User: How does a binder cover exposed hydrophobic side chains, with charged groups at their edge, when burying either costs or gains something different? That is the problem at this site on an Actinomycetota protein, the transposase IS204/IS1001/IS1096/IS1165 zinc-finger domain-containing protein.

Target: MRATTAFNTLLGLEGVVVEDVGFADDQVKVAVRLRRKKLLCPVAGCGFTTRSRVDTRPEDSWWRSLDLGAWKTIVTARLRRLDCPCHGVLVEQVGFARHRVRCTRDFEDLVAWCASKMESR

Starting 92-residue minibinder: DHLSKGNYVVLIEYKISSGNVFMIPLNFRNEGYSRKEIRKEILKALREVDPGTIIIRMEVMPSPKKHVVSLKELLETVKVILKVIIEPLKKQ

Predicted complex (target, then binder):
């Protein structure tokens, strides 16, 4: 089993393919691409989609995900921009993170779970 | 100890021989394994990579994820992941 396949399975990030796994300093960097050809407007309630991108951003976007022992897990992707009729030019929505939040939904869920367990105890 | 068929997440806290502690969720489809069998299989898989591994605690709860893998596939994934993440730590 390839490392990219194993990371794709373990992380279970919605709508992505793991393309590369690299280690530097205290981080494991997991480069992904989105499976979806359609771009989604990130504004809540909008729902606009298109296959026509304005561009692809030159810099990687990144999100903190669940730690792997001593490694901090950083997910990276090059995101595209769309021109929403209602909201203008925006970076596309991803399924694994809330818009403009620098951690994955899985990271947020684990933190919330840990907080609830401490409160219950 | 009985666990019905369905999608689950196991939240496992475990310590490997280097002293590193992992606390990660493992999402899988249960097809008839008990909680004890799941714990045993996960520990066995971890110890194939690092024989000194112990499980500190384990919790099993229904998974919100719709697309999960079998326990067998998850065990292979966990072994590959652990091998990959500990190899850089051995470098000096």
């Amino acid at each position: 089993m390839r490392a990219t396949t194993a990371f794709n399975t373990l992380l279970g990030l919605e709508g992505v393919v793991v393309e590369d796994v690299g280690f530097a300093d205290d981080q494991v960097k997991v480069a992904v691409r989105l499976r979806r050809k359609k771009l989604l407007c990130p504004v809540a309630g909008c729902g606009f989609t298109t296959r026509s991108r304005v561009d692809t951003r030159p810099e990687d976007s990144w999100w903190r995900s669940l730690d792997l022992g001593a490694w901090k897990t950083i997910v990276t992707a090059r995101l595209r921009r769309l021109d929403c009729p209602c909201h203008g030019v925006l970076v596309e929505q991803v399924g694994f993170a809330r818009h403009r939040v620098r951690c994955t939904r899985d990271f947020e869920d684990l933190v919330a779970w840990c907080a609830s367990k401490m409160e219950s105890r | 100890d009985h666990l019905s068929k369905g999608n689950y997440v196991v939240l496992i806290e475990y310590k490997i021989s280097s002293g590193n502690v992992f606390m990660i969720p493992l999402n899988f489809r249960n097809e008839g394994y008990s909680r004890k069998e799941i714990r045993k299989e996960i520990l066995k898989a971890l110890r194939e990579v690092d024989p000194g591994t112990i499980i500190i605690r384990m919790e099993v709860m229904p998974s919100p994820k719709k697309h999960v893998v079998s326990l067998k596939e998850l065990l292979e994934t966990v072994k590959v992941i652990l091998k990959v993440i500990i190899e850089p730590l051995k470098k000096q």

Model: All structures and outcomes here are computed predictions, not measurements. Each candidate makes swaps in the baseline, the best binder so far.

User: Binder Glu59, on strand 3, rests against target Trp113 and forms a salt bridge with target Lys117. Does E59L make it bind better?

Model: No, predicted binding stays about the same, so the baseline stands. Leu59 trades both contacts for target Met118, and that hydrophobic packing may offset the lost charge pair.

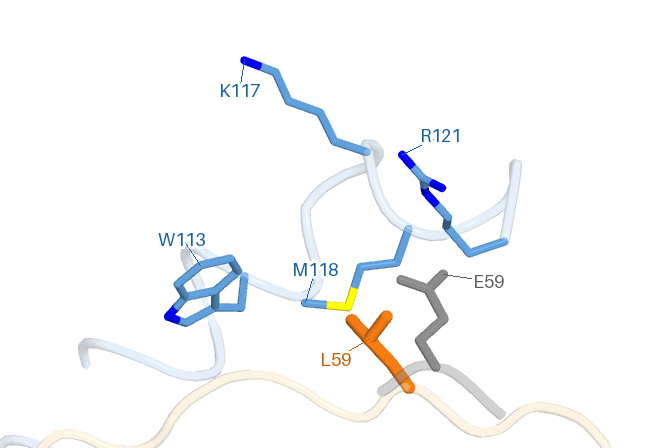
E59L, with the old side chain gray, the new one orange, and target Trp113, Lys117, Met118 and Arg121 blue. Throughout, dashed lines are the polar contacts of just the one model drawn; the text goes by what most predictions agree on, which may be fewer bonds.

User: Binder Ile24, on strand 2, lies against target Leu68, while binder Glu73, on helix 2, grazes target Met1. Is I24L with E73T an improvement or a regression?

Model: A predicted improvement, and it becomes the baseline. Leu24 only brushes target Leu68, and Thr73 has no lasting contact. The binder shifts: its Phe22 moves from target Leu68 to Ala70, its Lys65 hydrogen-bonds to the target's Leu11 backbone, and its Leu74 meets target Leu10, while its Val80 and Val84 lose some packing. The new seating may explain the gain, but neither swap can take sole credit.

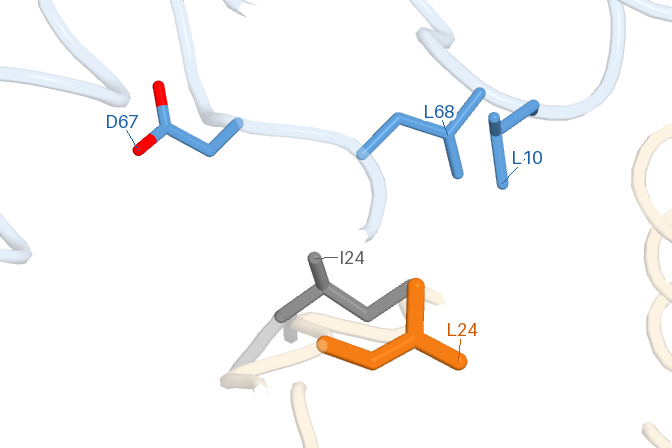
I24L beside target Leu10, Asp67 and Leu68.

User: In this pose, binder Pro88 on helix 2 has no steady partner. How does binding shift, if at all, with P88E?

Model: It shifts sharply upward in the prediction, making this the baseline. Glu88 lies against target Phe23 and Trp71, and the binder moves again. Its Phe22, Leu24 and Val80 meet target Leu68, Leu10 and Ala6 respectively, while the previous candidate's new contacts disappear. Removing proline may regularize the helix, and glutamate's methylenes can cover aromatic rings while its charge stays near water.

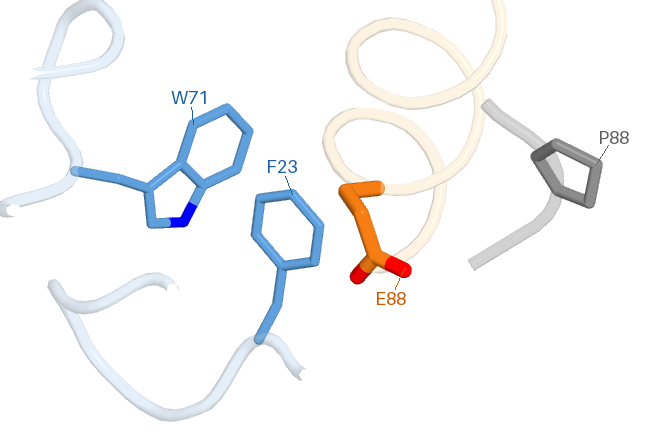
P88E by target Phe23 and Trp71, with the old binder laid onto the new pose.

User: Binder Leu24 now touches target Leu10. The binder's loop residue Lys65 hydrogen-bonds to the target's Gly12 backbone and pairs with its Asp106. Judge L24F with K65Y: does binding drop?

Model: Yes, predicted binding drops, so neither is kept. Phe24 reaches target Leu10 and Leu68, but Tyr65 finds no stable partner. Losing lysine's polar links probably outweighs the added packing, though the swaps are not separated.

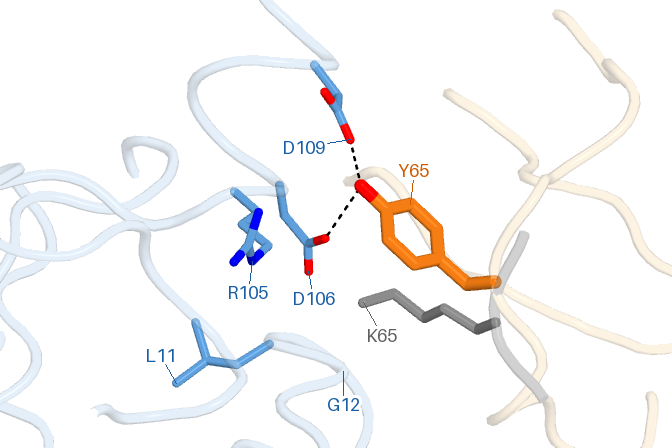
K65Y near target Gly12, Arg105, Asp106 and Asp109.

User: On helix 2, binder Ile81 nestles against target Ala6, Phe7 and Leu10, and binder Glu88 against target Phe23 and Trp71. Does I81F with E88I bind better?

Model: No, it is predicted to bind far worse. Phe81 exchanges target Ala6 for Leu68, which binder Ile85 stops touching, while Ile88 keeps both aromatic partners. The bulky ring may disturb the helix's fit, although losing glutamate could also matter.

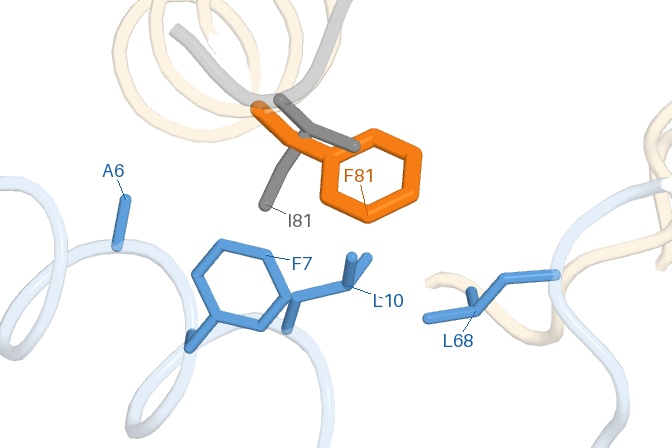
I81F among target Ala6, Phe7, Leu10 and Leu68.

User: Binder Ile81 is back against those same partners, and the binder's terminal Gln92 skims target Trp71. Is I81Q with Q92L an improvement or a regression?

Model: A predicted regression. Gln81 keeps target Phe7 and Leu10 but loses Ala6, and binder Leu24 comes off target Leu10. Leu92 still only skims the tryptophan. A polar amide in a hydrophobic patch is the likelier cost, as it must shed water to pack there.

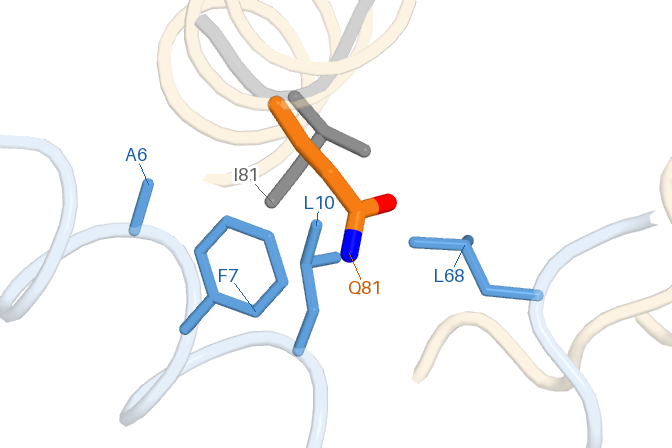
I81Q with target Ala6, Phe7, Leu10 and Leu68.

User: Binder Val21, on strand 2, brushes target Gly69, and binder Leu89, on helix 2, leans on target Trp71. Which way does binding move with V21I and L89F?

Model: Downward, in the model. Ile21 and Phe89 keep the same partners as their predecessors, so the contacts do not explain the decline.

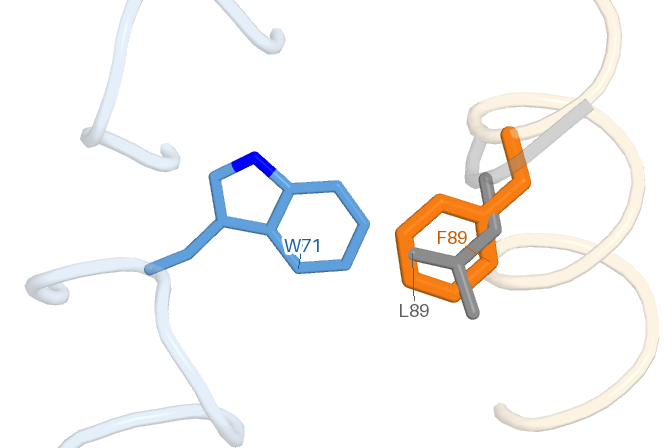
L89F next to target Trp71.

User: Binder Leu24 sits against target Leu10. Judge L24I, which restores the starting residue: does binding drop?

Model: No, predicted binding holds steady, and the baseline keeps leucine. Ile24 retains that contact, while binder Phe22 gains target Trp71 and binder Leu26 gains target Thr9 and Leu10. The two isomers seem interchangeable in this background.

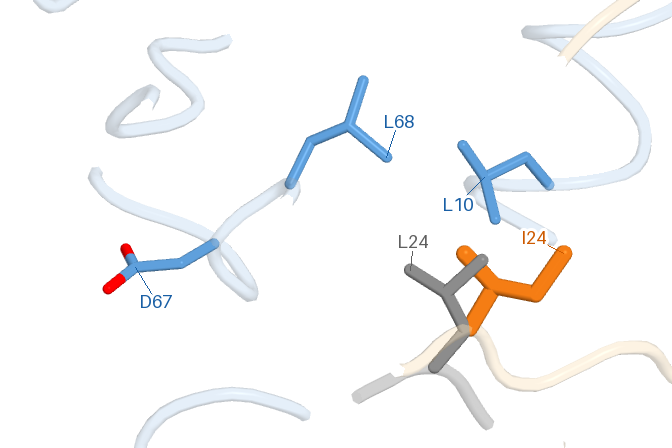
L24I alongside target Leu10, Asp67 and Leu68.

User: Binder Leu11, on strand 1, has no consistent target contact in the baseline, while binder Glu88 covers target Phe23 and Trp71. Does L11Q with E88D help?

Model: No, computed binding is much weaker. Asp88 reaches only target Phe23, and Gln11 remains unengaged. Binder Pro25 leaves target Leu66, and binder Lys65 loses its salt bridge. Aspartate may be too short to span both rings, but glutamine could also unsettle the binder's sheet.

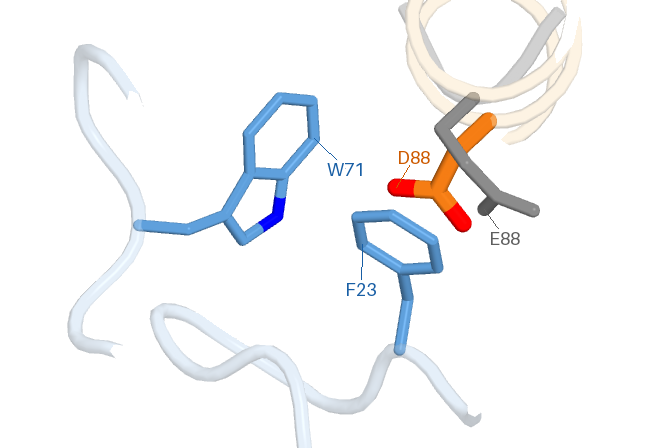
E88D beside target Phe23 and Trp71.

User: Binder Ile16, on strand 1, lacks a steady target partner, and binder Leu24 contacts target Leu10. Is I16L with L24R an improvement or a regression?

Model: Neither; it is predicted to perform on par and is not adopted. Leu16 stays unengaged. Arg24 lies along target Leu10 and Leu66 and hydrogen-bonds to their backbones and that of target Asp67. Those bonds may just repay the cost of partly burying a charge.

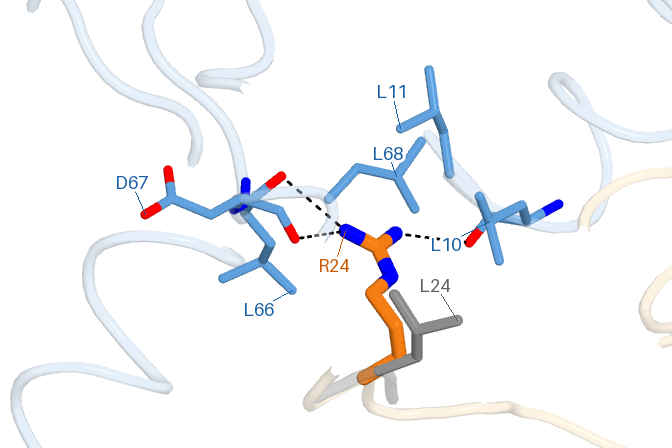
L24R with target Leu10, Leu11, Leu66, Asp67 and Leu68.

User: On helix 2, binder Val80 meets target Met1 and Ala6, and binder Glu88 meets target Phe23 and Trp71. How does binding respond to V80I with E88G?

Model: It falls steeply in the prediction. Ile80 keeps valine's partners, but Gly88 loses target Phe23 and hardly reaches Trp71. Binder Arg57 gains target Trp113. The likely cause is glycine, which removes side-chain packing and tends to loosen helices, though it is not tested alone.

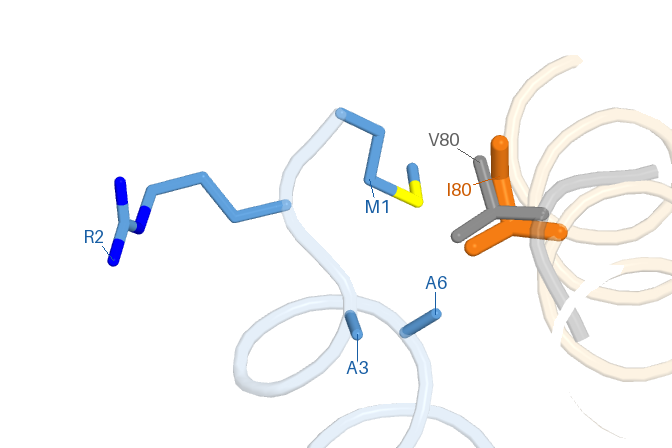
V80I near target Met1, Arg2, Ala3 and Ala6.

User: Binder Phe22, on strand 2, covers target Leu68 and Gly69. Judge F22R: does binding drop?

Model: Yes, predicted binding drops a long way. Arg22 makes a backbone-to-backbone hydrogen bond with target Gly69, and binder Leu26 picks up target Leu10, but the ring's packing is gone. This target loop appears to need a broad nonpolar face against it.

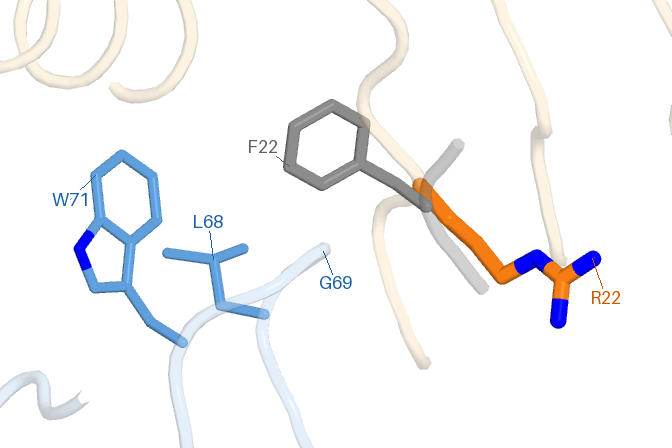
F22R by target Leu68, Gly69 and Trp71.

User: Neither binder Ile16, on strand 1, nor binder Leu71, on helix 2, holds a contact with the target. Does I16L with L71F bind better?

Model: No, it is expected to bind worse. Neither new residue engages the target, and binder Leu26 gains target Leu10, so the contacts offer no explanation. Packing within the binder might be affected.

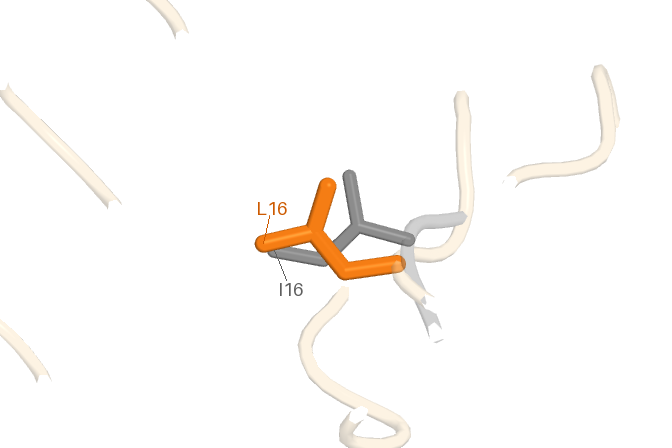
I16L, with no target residue close enough to draw.

User: Binder Thr77, on helix 2, sits against target Ala6 and Thr9. Is T77Y an improvement or a regression?

Model: A large predicted regression. Tyr77 keeps both partners and adds target Met1, and binder Met23 gains target Trp113, but binder Val84 loses target Phe7. The ring is probably too large for the place where these helices meet.

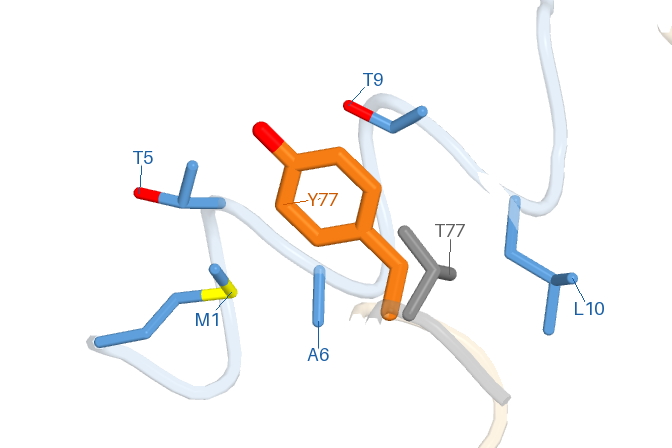
T77Y among target Met1, Thr5, Ala6, Thr9 and Leu10.

User: With binder Thr77 again on target Ala6 and Thr9, and binder Leu11 without a steady partner, what happens to binding with L11A and T77D?

Model: It is predicted to fall sharply, and no reliable pose emerges, so the new contacts are unknown. Aspartate may resist burial against the target helix, alanine may weaken the binder's fold, or both.

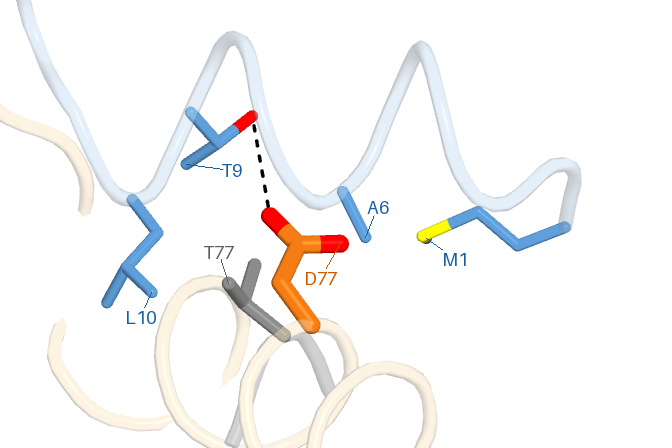
T77D near target Met1, Ala6, Thr9 and Leu10.

User: Starting from that same threonine on target Ala6 and Thr9, judge T77I: does binding drop?

Model: Yes, modelled binding drops. Ile77 keeps both contacts and adds target Met1. It branches like threonine, so its extra bulk or missing hydroxyl may be the cost.

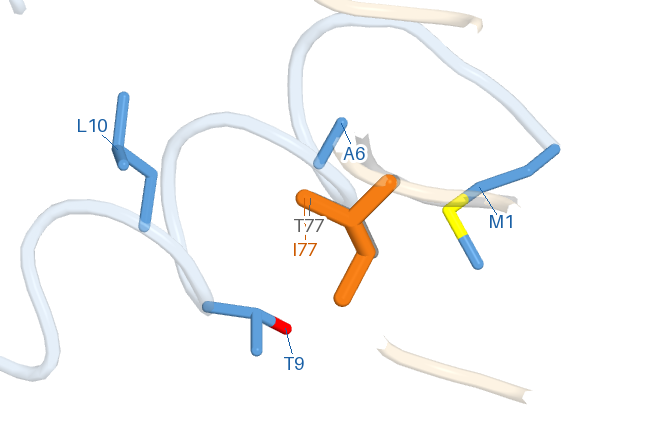
T77I beside target Met1, Ala6, Thr9 and Leu10.

User: Which design comes out best overall?

Model: The baseline carrying I24L, E73T and P88E. It is predicted to bind far better than the start, with a confidently modelled interface.

Final sequence: DHLSKGNYVVLIEYKISSGNVFMLPLNFRNEGYSRKEIRKEILKALREVDPGTIIIRMEVMPSPKKHVVSLKTLLETVKVILKVIIEELKKQ

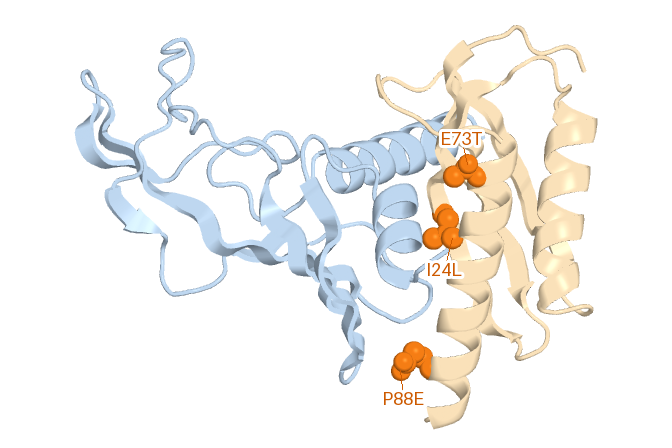
The final complex, with the target pale blue, the binder pale orange, and side chains changed by I24L, E73T and P88E as orange spheres.

User: What does this target want from a binder?

Model: The predictions favor closely fitted nonpolar packing with polar links at the edge. Binder helix 2 carries much of it: compact Thr77 against target Ala6 and Thr9, then aliphatic Val80, Ile81, Val84, Ile85 and Leu89 across a surface that includes target Phe7, Leu10, Phe23, Leu68 and Trp71. At binder position 88 they favor glutamate, which suits a helix and reaches both target Phe23 and Trp71.

On the binder's sheet, they favor aromatic Phe22 over target Leu68 and Gly69, while position 24 accepts leucine, isoleucine and apparently arginine. Binder Lys65 seems worth keeping for target Gly12 and Asp106, whereas binder Glu59 can trade its salt bridge for packing.

They disfavor arginine at binder position 22 and larger residues at 77. Less certainly, since those swaps come in pairs, they also disfavor aspartate at 77, a ring or an amide at 81, and shorter or branched residues at 88. Extra contacts alone do not ensure better predicted binding.